Scientist: The target is the acyl-coenzyme A thioesterase THEM4 from Bacillota. The site covers its N-terminal helix, the end of a later helix and the adjoining loops. The binder is a helical minibinder of 79 residues.

Target: MSEHSLTRQAMEAALRALEQQVQEEQAGTINSWLCPHFESCDPEGRIYTCSFALRKEYANPGGTLHGGLVGVIFDTAMGHLSALYAGGMTPTVTMNISYLRPVPVDGPVLVRSRLDKPGQTINYISAEAFTASAPEKILATASGAYLALRNK

Starting binder: PTEEELLEEAAKTHEEVFRLAQELLKKSPKHAKLVKTIIKALEEEKDGGPDAVYDFVNSGQFRIIVKQLERIKEEVEQQ

The predicted pose of the binder on its target:
């Protein structure tokens, strides 16, 4: 048996299943307010793009997305991509964020994540945040490592 | 186990999950959109042949799909 890339449809189905699981299990929490919505995926590149509906209540005093909440959306998006390949929950080991431009809260923000190195123990993922109206203007970037241990 | 036995077991598992998804499509209107998406994925992987089915059944994506179908089944059975 050789390993092969799964179809885009299977990848989408699994990511949507993860999104639904979070919505149901965490109703009434920050995760239900900052739930990712599937936009696209690319199994060849191991890329997942999702969107987050933002609200003015998520703003810092300067009127843009609170830096801690930028961390939440990155951790959620990268964590779901990691969980996809691990087949279940993968705890965050580290995450680094670079804040390049203010993230507006008056519309959705997209996060595009890529599994840079698949591993049996650690998944290394990078991501970038942008708006649909200006996808070339990257608002923030992140990189993270996720524990991907499998049961024996 | 031989390669043929592994492929046959994977095909059986895939068929069992496919039948579960079809049942849940009928029994859970709340989840119909997601279950339809899952059914399309199962059909597409089956069209890829026995090796594709084997790789799919042993993938993380398949485990996630099965877990979600089982959660939907639990909801249906508790009503």
């Amino acid at each position: 048996m050789s390993e092969h890339s799964l179809t885009r449809q299977a990848m989408e189905a699994a990511l949507r299943a993860l999104e639904q699981q979070v919505q149901e299990e965490q109703a009434g929490t920050i995760n239900s307010w900052l739930c990712p919505h599937f936009e696209s995926c690319d199994p060849e590149g191991r890329i997942y793009t999702c969107s987050f509906a933002l609200r003015k209540e998520y703003a810092n005093p300067g009127g843009t997305l609170h830096g801690g909440l930028v961390g939440v959306i990155f951790d959620t998006a990268m964590g779901h991509l990691s969980a996809l390949y691990a087949g279940g929950m993968t705890p965050t080991v580290t995450m680094n964020i670079s804040y390049l431009r203010p993230v507006p809260v008056d519309g959705p923000v997209l996060v595009r994540s890529r599994l840079d190195k698949p591993g049996q123990t650690i998944n290394y993922i990078s991501a970038e945040a942008f708006t649909a109206s200006a996808p070339e203007k990257i608002l923030a970037t992140a990189s993270g490592a996720y524990l991907a241990l499998r049961n024996k | 186990p031989t390669e043929e036995e592994l492929l046959e077991e994977a095909a059986k598992t895939h068929e069992e999950v496919f039948r579960l998804a079809q049942e849940l499509l009928k029994k859970s209107p709340k989840h119909a959109k997601l279950v339809k998406t899952i059914i399309k994925a199962l059909e597409e992987e089956k069209d890829g042949g026995p090796d594709a089915v084997y790789d799919f059944v042993n993938s993380g994506q398949f485990r996630i799909i099965v877990k979600q179908l089982e959660r939907i089944k639990e909801e249906v059975e508790q009503q």

Colleague: The structures and binding effects here are all computed, so they are plausible estimates rather than measurements.

Scientist: What does E44A+K67R do?

Colleague: It is predicted to bind more tightly and becomes the running best. In binder helix 2, Ala44 keeps the glutamate's contact with target Thr7 and adds target Gln9. In helix 4, Arg67 hydrogen-bonds to the backbone of target Gly87, as the lysine does. Either change could be responsible.

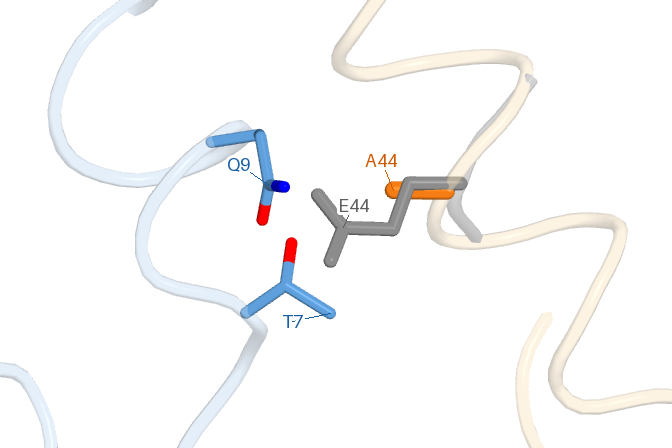
E44A beside target Thr7 and Gln9, with the old side chain gray, the new one orange and target residues blue. In every panel, a dashed line is a polar contact in that particular model; a bond that most other predictions lack is treated as absent in the text.

Scientist: Building on that, what about I65F+Q68Y?

Colleague: The modelled interface deteriorates sharply. In helix 4, Phe65 keeps the isoleucine's contacts with target Ala13 and Ala14 and also reaches Ala10. Binder Tyr68 lies against target Ala17, Gln20 and Gln21, but lacks the glutamine's hydrogen bonds to target Gln20 and Glu24. The rings may be too bulky between closely packed helices.

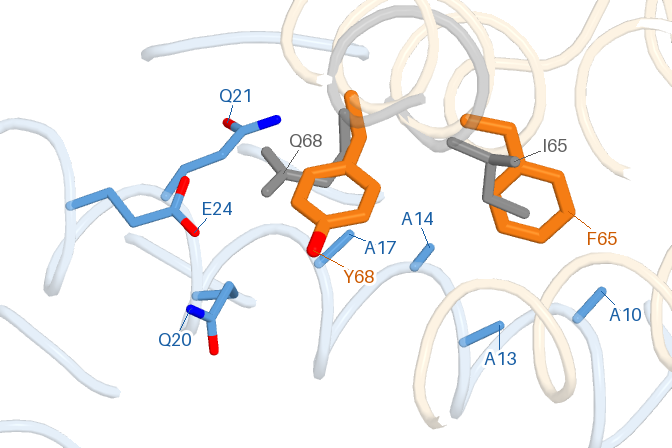
I65F+Q68Y along the target helix from Ala10 to Glu24.

Scientist: And A41N+R67N?

Colleague: It scores far below the running best. No reliable placement of the binder emerges, so the new contacts are unknown. Binder Ala41 rests against target Gln9 and Ala10, where asparagine may not fit, though shortening binder Arg67 could also matter.

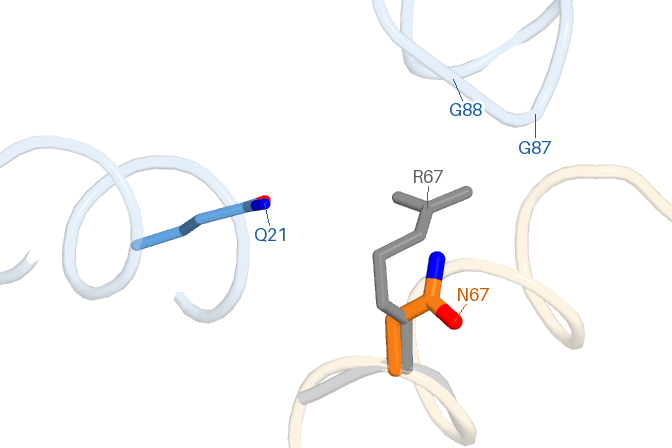
R67N overlaid on the earlier pose, near target Gln21, Gly87 and Gly88.

Scientist: How does E45M+G60P fare?

Colleague: Predicted binding is about the same, so neither change is kept. Binder Glu45 hydrogen-bonds to both the backbone and side chain of target Thr7, whereas methionine only rests against it. Binder Pro60 meets target Tyr85, where glycine only skims the surface, and helix 1 gains contact with target Met1. These gains may offset the lost bonds.

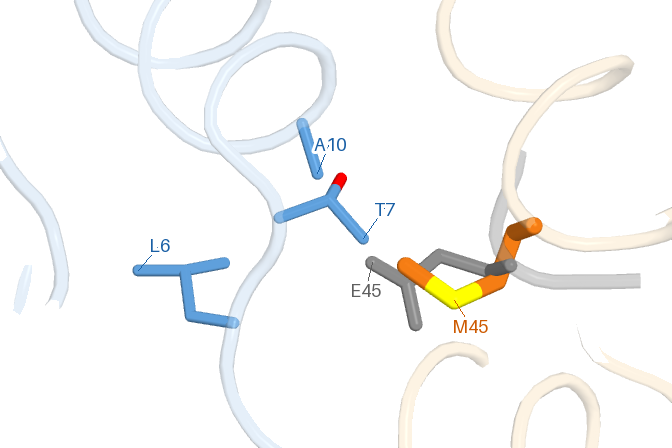
E45M beside target Leu6, Thr7 and Ala10.

Scientist: What about K40N alone?

Colleague: It is computed to be neutral and is left out. Either side chain at this helix 2 position merely grazes target Gln9, so there seems little to gain or lose.

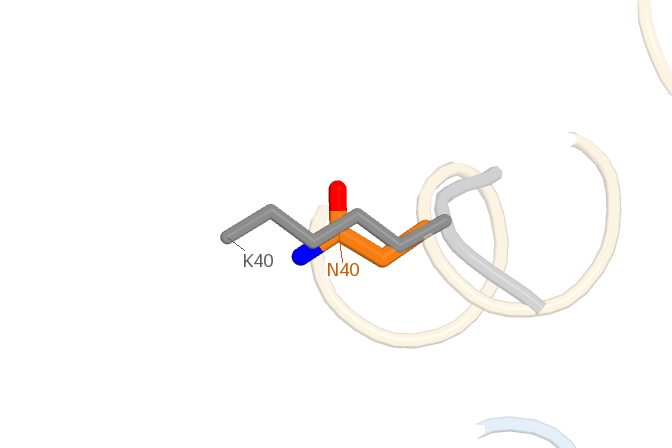
K40N, with no target residue near enough to draw.

Scientist: What happens with E45L+R67F?

Colleague: The variant is predicted to bind much more weakly. The binder docks differently: its Leu45 has no lasting target contact, and its Phe67 trades the bond to target Gly87 for a patch including target Thr7, Ala10, Met11, Leu84 and Tyr85. Losing the Glu45 hydrogen bonds while adding a ring that favors burial may drive the shift.

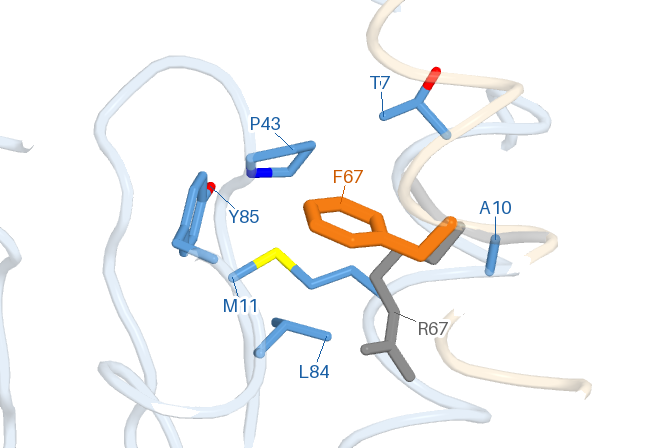
R67F with the old binder overlaid on the new pose, near target Thr7, Ala10, Met11, Pro43, Leu84 and Tyr85.

Scientist: And going back to lysine with R67K?

Colleague: It scores level with the running best, so arginine stays. Lys67 loses the bond to target Gly87 and only brushes target Gln21, while binder Gln68 moves a hydrogen bond from target Gln20 to Gln21. Since this reversal costs little, E44A probably accounts for the earlier gain.

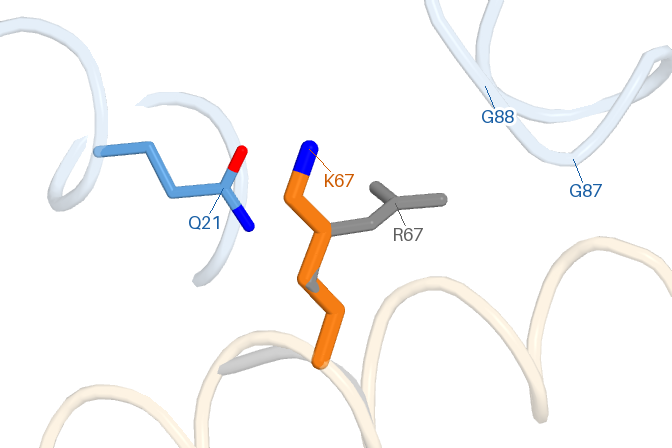
R67K near target Gln21, Gly87 and Gly88.

Scientist: What does R63S do?

Colleague: It is expected to make little difference and is not adopted. Binder Arg63, in helix 4, hydrogen-bonds to the backbone of target Ala86 and lies against target Gly87. Serine hardly reaches the latter, which suggests those contacts are dispensable.

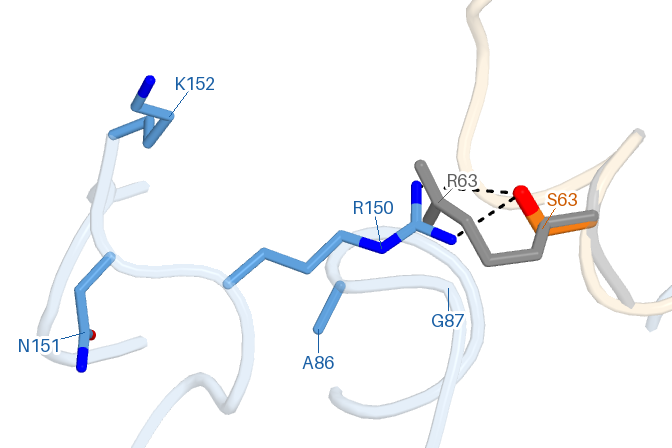
R63S near target Ala86, Gly87 and Arg150.

Scientist: How about A41G+R71K?

Colleague: The modelled interface improves, making this the running best. Binder Gly41 touches target Gln9 and Ala10 more lightly than alanine, and Lys71 keeps the arginine's salt bridges to target Glu24 and Glu25. Binder Arg67 now meets target Gln21 and pairs with target Glu25, while binder Ile64 gains a backbone hydrogen bond to Gln21. Hydrogen bonds to target Gln20 are lost. Smaller residues may let the helices settle differently, but neither change can be credited alone.

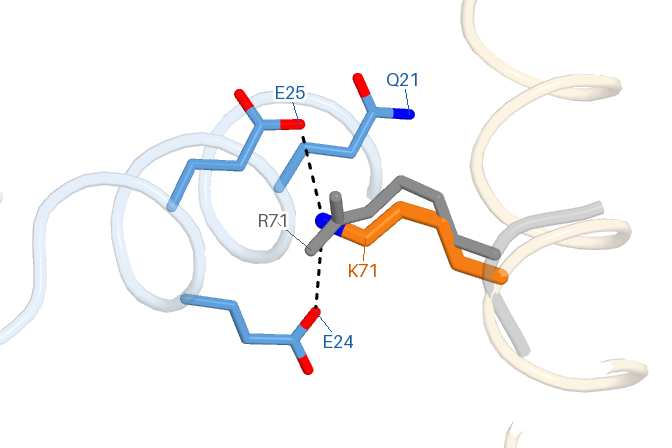
R71K beside target Gln21, Glu24 and Glu25.

Scientist: From there, what does G60H+R63F give?

Colleague: It is computed to be strongly unfavorable, with no dependable bound arrangement. Binder Gly60 skims target residues Leu84 to Gly87, and binder Arg63 bonds to the backbone there. Proline at 60 and serine at 63 are tolerated in earlier variants, so perhaps two aromatic rings crowd this spot.

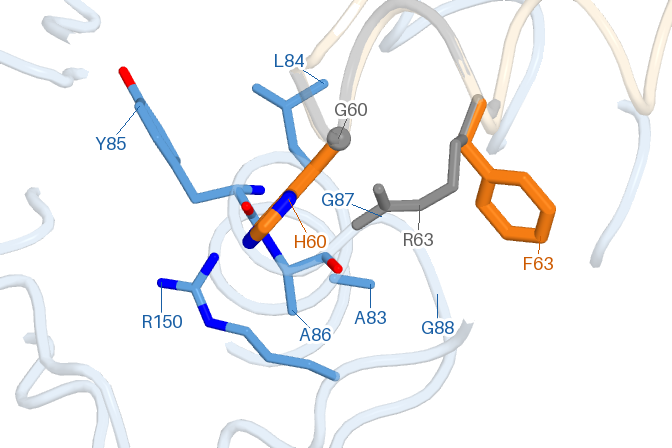
G60H+R63F overlaid on the earlier pose, near target Ala83 through Gly88 and Arg150.

Scientist: And N58L+R67K?

Colleague: Predicted binding hardly moves, and the running best stands. Position 58, in binder helix 3, makes no consistent target contact either way. Lys67 preserves the contact with target Gln21 and the salt bridge to target Glu25, so either positive residue appears to serve.

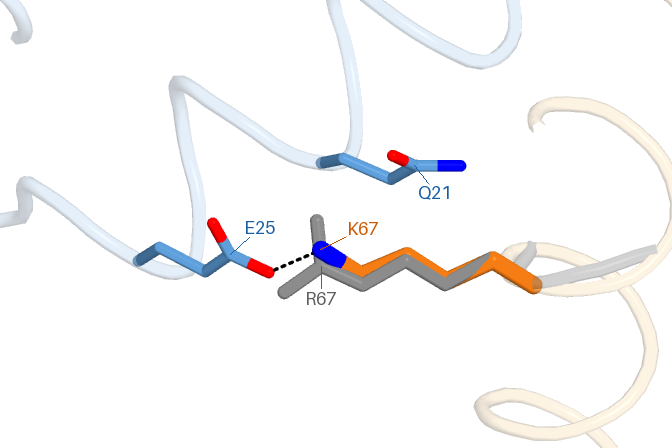
R67K beside target Gln21 and Glu25.

Scientist: What about L34M+I65S?

Colleague: That pair is expected to hurt a great deal. In helix 2, Met34 covers target Arg16, Ala17 and Gln20 as leucine does. Binder Ser65, however, scarcely reaches target Ala13 and Ala14, and binder Ile64 and Arg67 lose interactions with target Gln21. Removing the isoleucine's hydrophobic packing is the likelier cause, though it is not isolated.

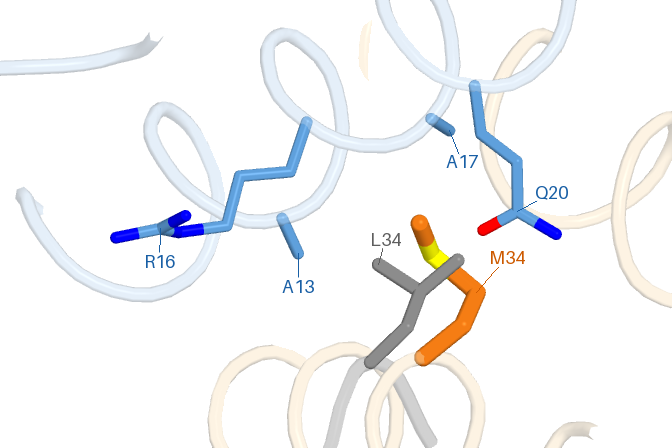
L34M near target Ala13, Arg16, Ala17 and Gln20.

Scientist: How does G41Q+N58L compare?

Colleague: It scores far below the running best, and the binder cannot be placed with confidence. Because N58L appears in an earlier neutral variant, suspicion falls on Gln41. As with asparagine, there is probably too little room against target Gln9 and Ala10.

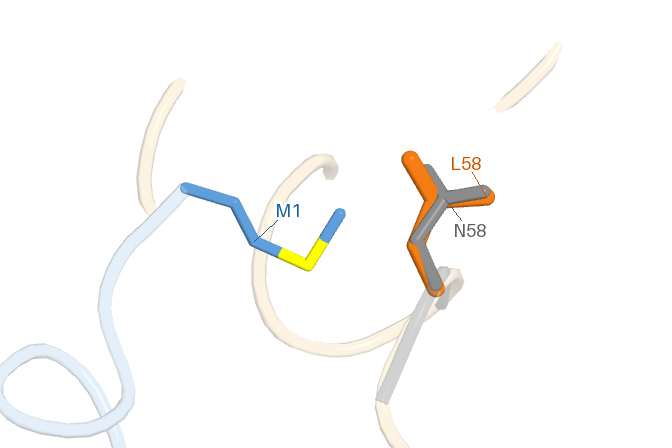
N58L overlaid on the earlier pose, with target Met1.

Scientist: What comes of E45M+Q68L?

Colleague: It is predicted to bind more weakly. Binder Met45 lies against target Leu6, Thr7 and Ala10 but forfeits the hydrogen bonds to Thr7. Binder Leu68 retains target Ala17, losing contact with target Gln20 and the hydrogen bond to Gln21. Binder Arg67 also loses its salt bridge. E45M is tolerated alongside G60P, which points toward Q68L, although the proline could be masking a cost.

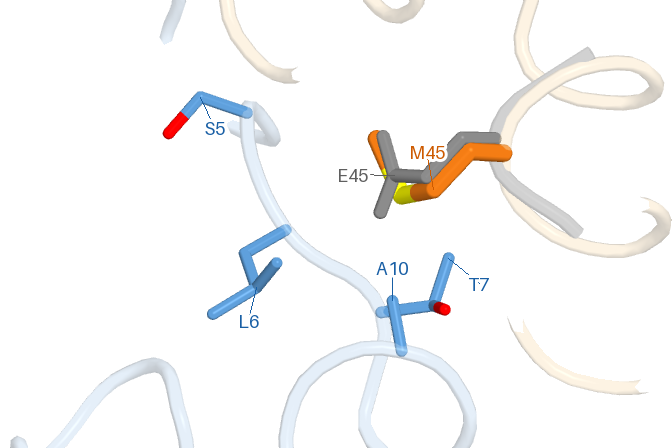
E45M near target Ser5, Leu6, Thr7 and Ala10.

Scientist: And G48V?

Colleague: The change is computed to be favorable and joins the running best. In helix 2, glycine makes no lasting target contact and valine only brushes target Thr7, while binder Ile64 loses contact with target Ala14. The contacts don't explain the gain; replacing a flexible glycine might steady the helix.

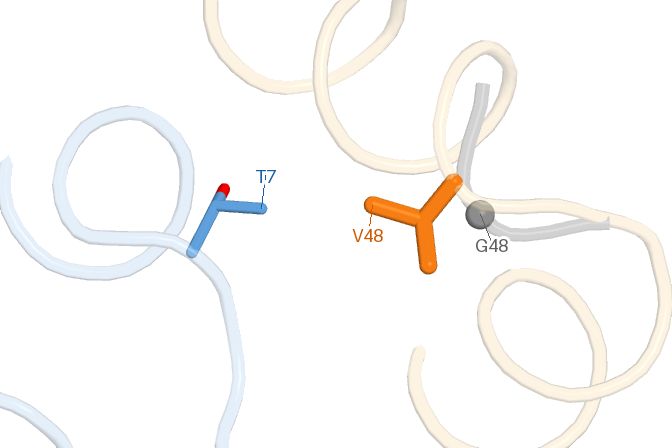
G48V beside target Thr7.

Scientist: What does L6E+L34F do?

Colleague: The modelled interface deteriorates, so both changes are dropped. Binder position 6, in helix 1, has no regular target contact with either residue. Binder Phe34 keeps target Arg16 and Ala17 but loses Gln20, and the hydrogen bonds from binder Arg63 and Ile64 disappear, despite new contacts elsewhere. The ring may nudge the binder aside, though Glu6 could affect the fold.

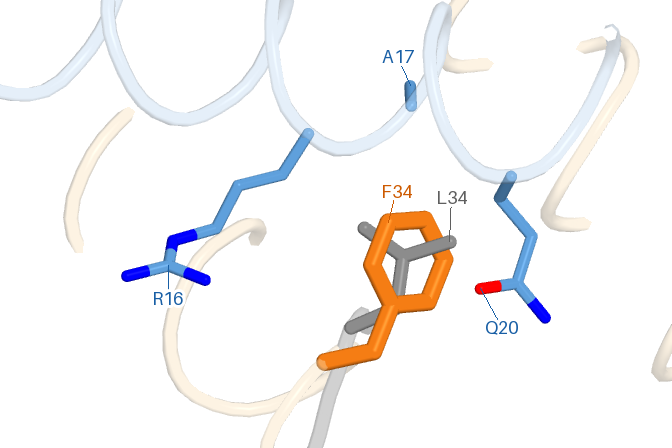
L34F beside target Arg16, Ala17 and Gln20.

Scientist: Which design is best overall?

Colleague: The one carrying A41G+E44A+G48V+K67R+R71K. It is predicted to bind much more tightly than the start, with a confidently modelled interface.

Final binder: PTEEELLEEAAKTHEEVFRLAQELLKKSPKHAKLVKTIIKGLEAEKDVGPDAVYDFVNSGQFRIIVRQLEKIKEEVEQQ

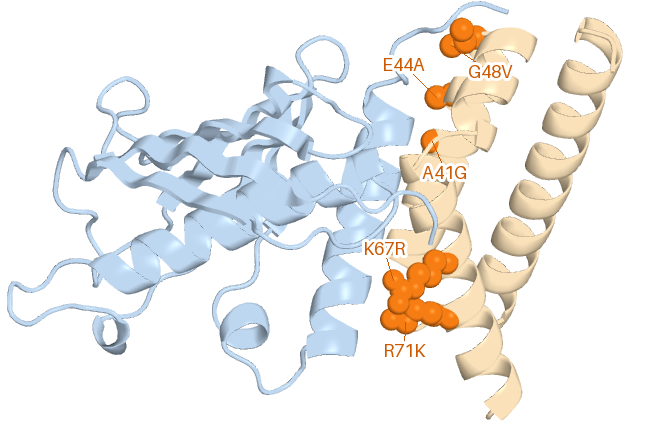
The final complex, with the target pale blue, the binder pale orange and side chains that differ from the start as orange spheres.

Scientist: So what does this target want from a binder?

Colleague: The predictions favor close hydrophobic packing on its alanine-rich helix. Binder Leu34, Ile64 and Ile65 cover target Ala13, Ala14, Ala17 and Leu18, while binder Phe56 and Gln61 meet target Leu6. Small residues suit binder positions 41 and 44, and valine is preferred to glycine at 48.

Polar contacts flank that core. Binder Glu45 hydrogen-bonds to target Thr7, though methionine can be tolerated. At the other end, the predictions favor binder Gln68 against target Gln20 and Gln21, and positive side chains at 67 and 71 facing target Glu24 and Glu25. Binder positions 40 and 58 appear permissive, and 63 accepts serine.

The warnings come from paired changes, so they are less certain. The predictions argue against side chains larger than alanine at 41, serine at 65, leucine at 68, and new aromatic rings at 34 or along the binding face of helix 4.